User: What does the starting design look like, and how does it sit on its target?

Target, twitching motility protein PilT from Fusobacteriaceae: MQIESYLRRLVEMEGSDLHIKVGSFPVVRVNGKLNFLGEEKLTLNDVNEMLAPLIDEERKADIEKYMASDFSYSINGVARFRMNLSLQRGTHMLVARVIPSEVPDLDNMNLPNVLRKVIHEKNGIILVTGATGSGKSTTVASMINEINKTQSKNIITVEDPIEFLYSDLMSMISQKELGSDVVSFEKALKFALRQDPDVIFIGELRDRETVEAALKAAETGHLVISTLHTINAYQTVSRILDLFPEERHKQLRYQLSESMRAIISQRLLPTLDNKRVAVNEILINTPVIKECILSAEGVADIPRYLAEGRTTYETQTFDQDIADKYKEKVISYETALKFATVKKDIELLKRGINVSSVADMYNDMFE

Starting binder: MKIWRAIDEETGETLYLTLWKRGHRVYAYLMDERGRVYGPYEVMRANVFIDEDGNRTWYILLRAVADPDLYVLISVYLKR

The two are predicted to dock like this:
Amino acid sequence: MQIESYLRRLVEMEGSDLHIKVGSFPVVRVNGKLNFLGEEKLTLNDVNEMLAPLIDEERKADIEKYMASDFSYSINGVARFRMNLSLQRGTHMLVARVIPSEVPDLDNMNLPNVLRKVIHEKNGIILVTGATGSGKSTTVASMINEINKTQSKNIITVEDPIEFLYSDLMSMISQKELGSDVVSFEKALKFALRQDPDVIFIGELRDRETVEAALKAAETGHLVISTLHTINAYQTVSRILDLFPEERHKQLRYQLSESMRAIISQRLLPTLDNKRVAVNEILINTPVIKECILSAEGVADIPRYLAEGRTTYETQTFDQDIADKYKEKVISYETALKFATVKKDIELLKRGINVSSVADMYNDMFE
Amino acid sequence: MKIWRAIDEETGETLYLTLWKRGHRVYAYLMDERGRVYGPYEVMRANVFIDEDGNRTWYILLRAVADPDLYVLISVYLKR
């Protein structure tokens, strides 16, 4: 029995994971439930023969050194898989996960409409930030695919690993995986500039060299999309600055103020119906935000200006989005209070007192 | 100069509010019924309640310019 036959079966069954180990039937997870396949439990010889084609010299060395090997595997015309070879009771074990090719539609993600606008920037940097498990990979994928559906662009991605497979629509998309297709984010970005790019996605701004390359690409006419693990917009600016020595900060602040287009920070909150919902903080590089980036002390003022810019620029804070989700009965009072920065605003909201802006107050008072 | 009647939300005392802008920031003075003037404050947050008739009660959080740890929450009722 060949391993590709089971991988094809996994895809046909619309399963998420395939499990192969000695002493068990092959197993496919479908909709969270395990499905046992075949007529006989796998013997040692069965597993060895089945998995041998997957074990080249590189993966053999990985298994000898780390007792596991992670790699991508593709079946032409069928699917791409994230493979983990490891050991179980002294014998080989495989877990294969299908990499999704169905990218969530931006329209169906309950994300701020301004994301549709920022992806039309001709050049500059867009950052999507959040902790592991915040849904930022899904948000990025929906943004890239929205460009793919609506614009005639050459899109180059550099990912570690590839999270979603795109199909060319109005755009052409080349997906490069770190370790398999390219050696580093920084080098891949530099080479991508020679590949006729319009849009470049870099999986993470991991270090100073990658930040410098991203800024150069943005300054030379490209739209760069990337990610960070920072929790909010002003921490994102500070994190980038901290990658550089202090004497570089004045220059870097100027470069960011000219090249940054948006920072989209995201968290997932539990809903009333025991699901998860995204909440976002949105920075758009408006004139007042540009001034905040230019000064060391101005970065701390960013949250206020995001809140005040909601109606004019579609910026927002996490607290504003949390308040909306509470009013819409998506999240509980307890959840809103737990995750809000300014808890007093949530307390007032429970009394029917809505979050608004200083600008709206001023205008209303003088009318 | 326009003056609004305000209520200190912690004490229930009646105050009189003036507002002005300086750039992108909004500032305030408060005066009590004895004529004592407090401030300047910066307006940090504003929340609103709109009743069935469209009347507005603004809840305004003020921070003293001279003492950034001093906050005052006031409300202002505006009849539609």

Model: This 80-residue minibinder lays its strands against PilT helices and loops. Binder W4, L19 and W58 cover a hydrophobic patch formed by target M361, M365 and F366, while binder R45 pairs with target D345. Throughout, residues numbered up to 80 are the binder's and higher ones the target's. All structures and binding outcomes here are computed, not measured.

User: How is binding affected by L17I, V43A and L70D?

Model: It isn't, really, in the prediction. Shortening V43 on strand 5 loses target M361 but keeps V358, which binder A46 now also touches, perhaps compensating. L17 only grazes the target, and neither I17 nor either residue at 70 makes lasting contact. The parent sequence stays.

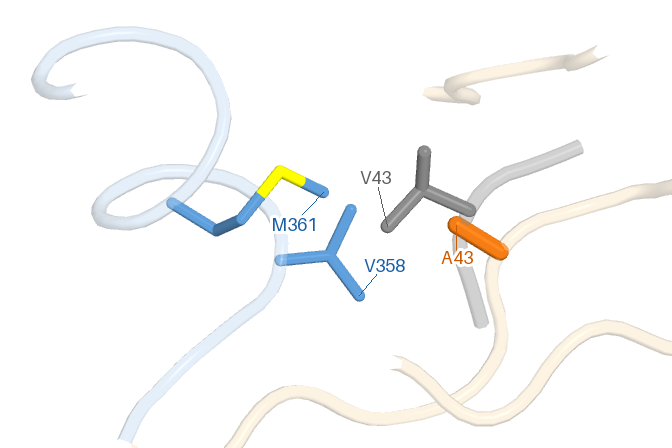
V43A near target V358 and M361, with old side chains gray, new ones orange and target residues blue. Dashes in these pictures mark polar contacts in a single prediction; a bond that most other predictions lack is treated as absent in the text.

User: Will V48W with Y59W let the binder engage the target more strongly?

Model: No, less strongly, by prediction. In the parent sequence, V48 bonds backbone to backbone with target N354, and Y59 rests on I353. Two bulky tryptophans may crowd that loop, but the mutant's placement is too uncertain to tell.

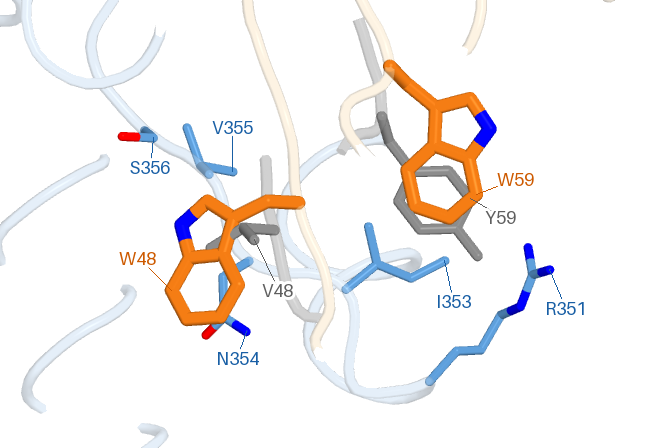
V48W and Y59W beside target R351 and I353 through S356.

User: Tell me if K21V with A46W compromises binding.

Model: Yes, predicted binding is compromised. K21 lies against target Y362, while A46 touches M361 and forms a backbone hydrogen bond with S356. Tryptophan may not fit where the backbones come so close, though no reliable arrangement emerges to confirm that.

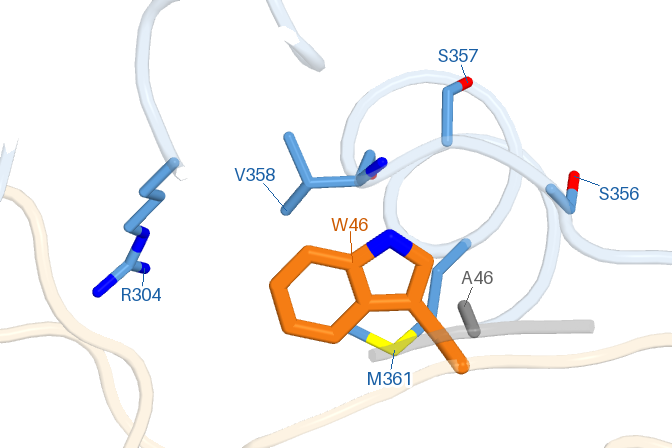
A46W near target S356, V358 and M361.

User: Relative to the parent sequence, is the Y27F, E33R mutant a tighter or a looser binder?

Model: Neither; predicted affinity about matches. Position 27 on strand 3 and loop position 33 make no persistent target contact before or after. Binder R25 loses its salt bridge to target D301, apparently at little cost. Neither substitution is kept.

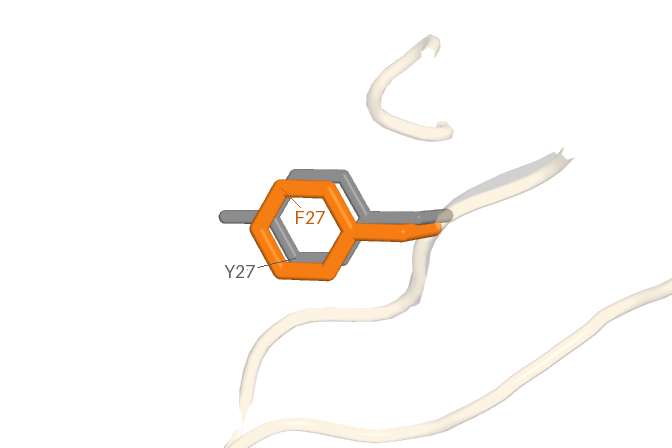
Y27F, with no target residue near enough to draw.

User: I'm tempted to drop the K21M, Y59L, L73I mutant. Would that mean missing a better binder?

Model: Yes, keep it; it is predicted to bind better and becomes the parent sequence. M21 retains target Y362 without lysine's charge. On strand 6, L59 trades I353 for L348 and R351. On strand 7, L73 only brushes K344, whereas I73 nestles against K344, E347 and L348. Binder E10 also gains a salt bridge to K344, although E42 loses one to R304. Better nonpolar packing around L348 plausibly helps, but no substitution can take sole credit.

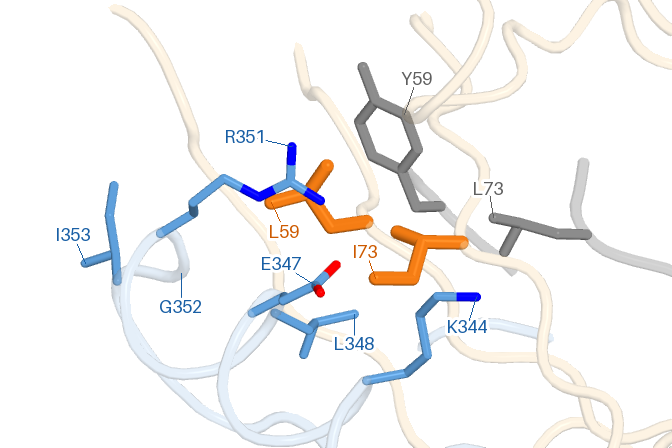
Y59L and L73I near target K344, E347, L348, R351 and I353.

User: E10R with W58V: good idea or bad idea for binding?

Model: Bad idea; predicted binding drops sharply, and the complex cannot be modelled with confidence. E10R puts a positive charge where a loop glutamate pairs with target K344. W58V removes a broad ring that covers S356, M361 and D364 and hydrogen-bonds to D364. Valine has neither that reach nor a side-chain donor. Either substitution could be responsible.

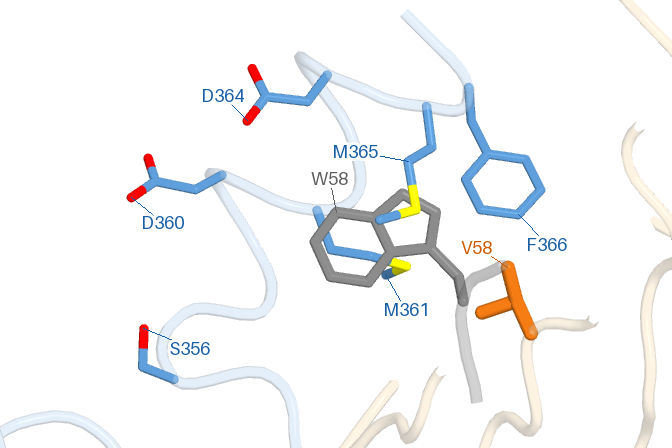
W58V near target S356, M361, D364 and M365.

User: How is binding affected by V26K, I73V and L78F?

Model: Very negatively, the prediction says, with no trustworthy placement. V26 sits on target V358 and Y362, a nonpolar spot likely to disfavor lysine. I73V shortens a side chain touching L348, and L78F adds bulk beside D364 and M365. Their effects cannot be separated.

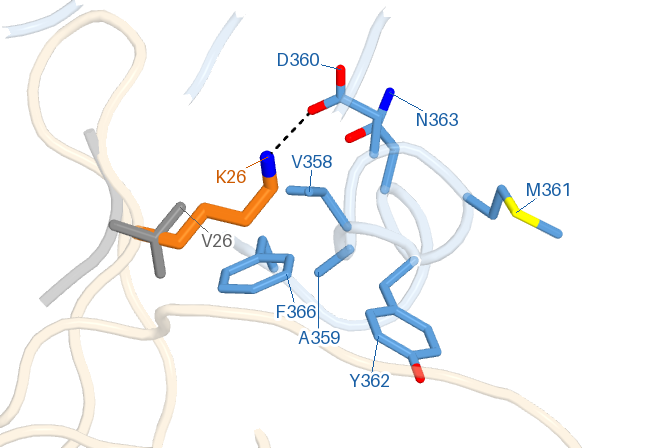
V26K facing the target helix around V358 and Y362.

User: Will W4L, L19Y and F49I let the binder engage the target more strongly?

Model: No, far less strongly, as modelled. On strand 1, L4 keeps target M365 but loses tryptophan's F366 contact and its hydrogen bond to the M365 backbone. On strand 2, Y19 gains hydrogen bonds to the M365 and F366 backbones but stops packing against M361 and F366. I49 loses a faint touch on I353. The new polar contacts apparently fail to replace the hydrophobic cover.

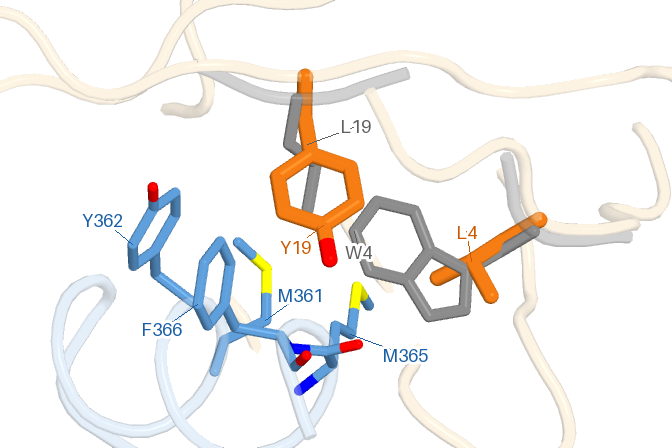
L19Y and W4L against target M361, Y362, M365 and F366.

User: Tell me if L19A, R45F and A46P compromise binding.

Model: Yes, severely, in the prediction. A19 still touches target Y362 and F366 but no longer reaches M361 or M365. F45 finds A307 and V355 yet gives up L348 and the D345 salt bridge. P46 preserves the backbone bond with S356 and adds V358. The lost methionine packing and charge pairing are plausible causes.

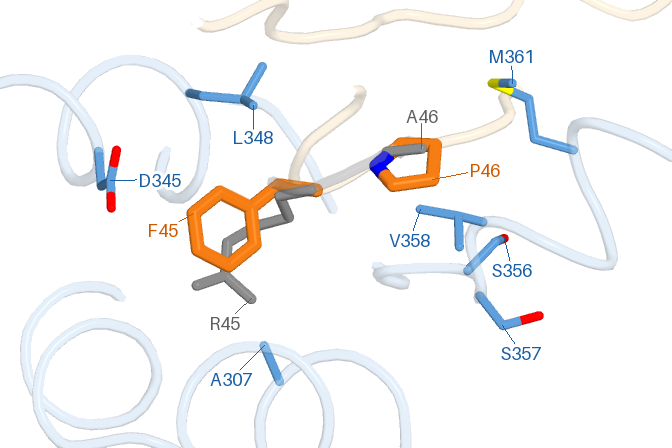
R45F and A46P near target A307, D345, L348, S356 and M361.

User: Relative to the parent sequence, is the E10R, R45K, L61S mutant tighter or looser?

Model: Looser, by prediction. R10 loses the salt bridge to target K344, as expected for like charges. K45 still pairs with D345 but leaves L348, and little S61 on strand 6 lets go of K344 and D345. Binder E9 also loses its bridge to R351. A regained bridge from binder E42 to R304 seems insufficient to offset all this.

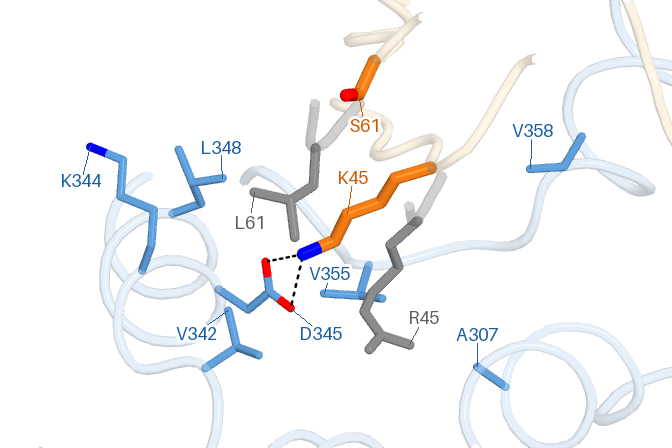
R45K and L61S near target K344, D345 and L348.

User: I'm tempted to drop V48S with Y71F. Would I miss a better binder?

Model: No, drop it; predicted binding declines steeply, and the placement is doubtful. V48 now only skims the target loop, while Y71 on strand 7 packs against V342 and K344 and bonds to K344 through its backbone. Phenylalanine could in principle do both, so the contacts don't explain the decline.

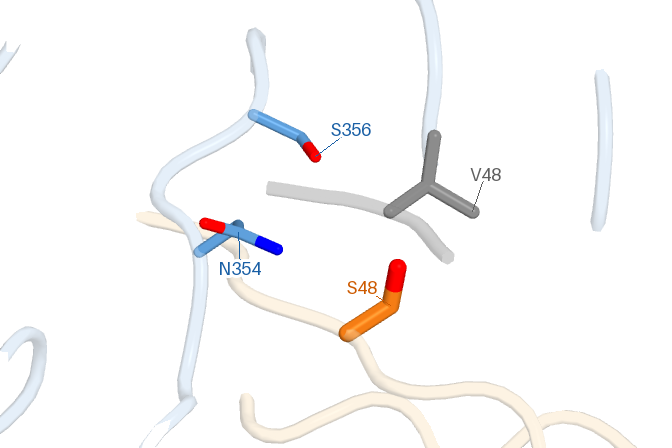
V48S beside target N354 and S356.

User: L59A with I73T: good idea or bad idea?

Model: Bad idea; predicted binding drops. A59 keeps target L348 but loses R351, and the smaller, more polar T73 holds K344 while losing E347 and L348. Together they suggest that this region rewards enough aliphatic bulk to cover L348 and the stems of its charged neighbors.

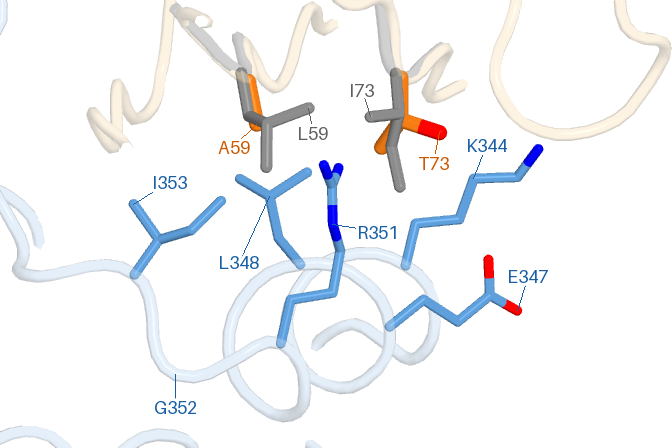
L59A and I73T near target K344, E347, L348 and R351.

User: How is binding affected by N47A with V48T?

Model: Positively, in the prediction, so this mutant becomes the parent sequence. On strand 5, N47 touches target L348, G352 and V355, whereas A47 settles against I353. T48, like valine, only skims the loop, and binder W58 gains M365. Removing a polar amide from mostly nonpolar surroundings may improve the fit, though neither substitution is tested alone.

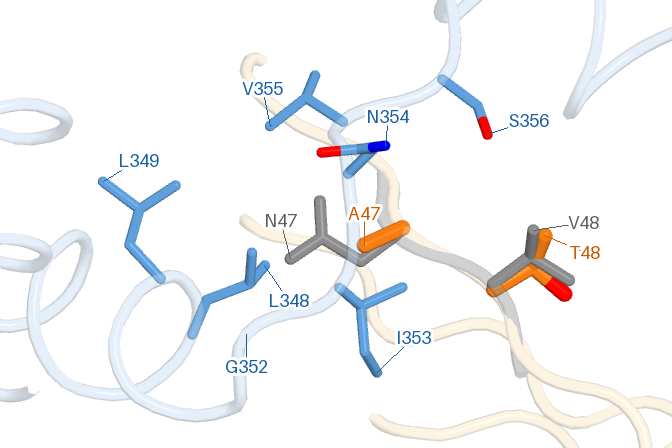
N47A and V48T beside target L348 and G352 through S356.

User: Will V43Y, A46I and L78S let the binder engage the target more strongly?

Model: No, it is expected to bind much less strongly. Y43 reaches target R304 and hydrogen-bonds to E308 but leaves M361. I46 keeps the S356 backbone bond and adds packing on S356 and S357. S78 still touches M365 and bonds to D364. However, binder L19 loses M361, and W4 shifts toward M361 and Y362, losing F366 and its M365 hydrogen bond. The added bulk may unseat the binder from the hydrophobic patch.

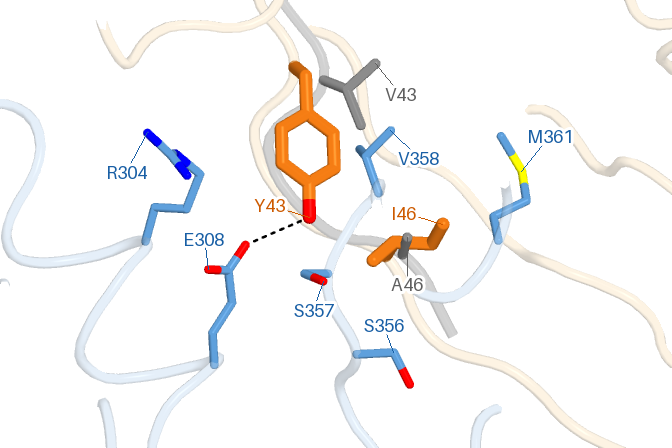
A46I and V43Y near target R304, E308, S356, V358 and M361.

User: Which design comes out best overall?

Model: The one carrying K21M, N47A, V48T, Y59L and L73I. It is predicted to bind far better than the start, with a confidently modelled interface.

Final binder: MKIWRAIDEETGETLYLTLWMRGHRVYAYLMDERGRVYGPYEVMRAATFIDEDGNRTWLILLRAVADPDLYVIISVYLKR

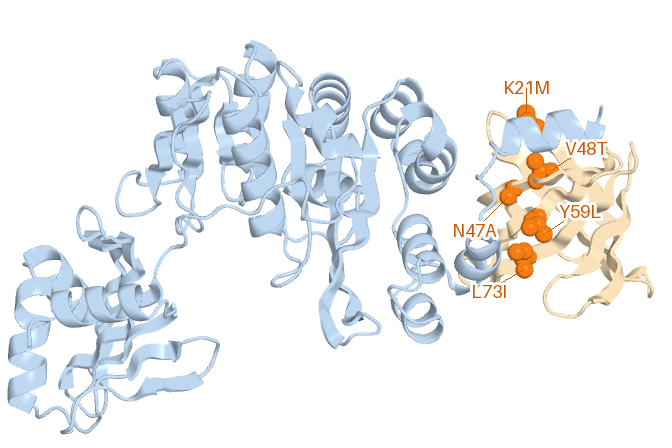
The final complex, with the target pale blue, the binder pale orange and side chains differing from the start as orange spheres.

User: So what does this target want from a binder?

Model: The predictions favor hydrophobic cover over target V358, M361, Y362, M365 and F366. That comes from binder tryptophans at 4 and 58, which also donate hydrogen bonds, and nonpolar L19, M21, V26 and L78. Around target K344, L348 and I353, they favor aliphatic bulk at binder 59 and 61, probably also at 73, with Y71 retained and a small residue at 47. Alanine suits position 46, where the backbone meets target S356. Charges should be complementary: binder R45 with target D345, E10 with K344 and E9 with R351.

Because every mutant combines substitutions, each position's role remains an inference. Still, the predictions argue against crowding binder 46, reversing the charge at 10, shrinking the hydrophobic anchors, or trading their packing for extra hydrogen bonds.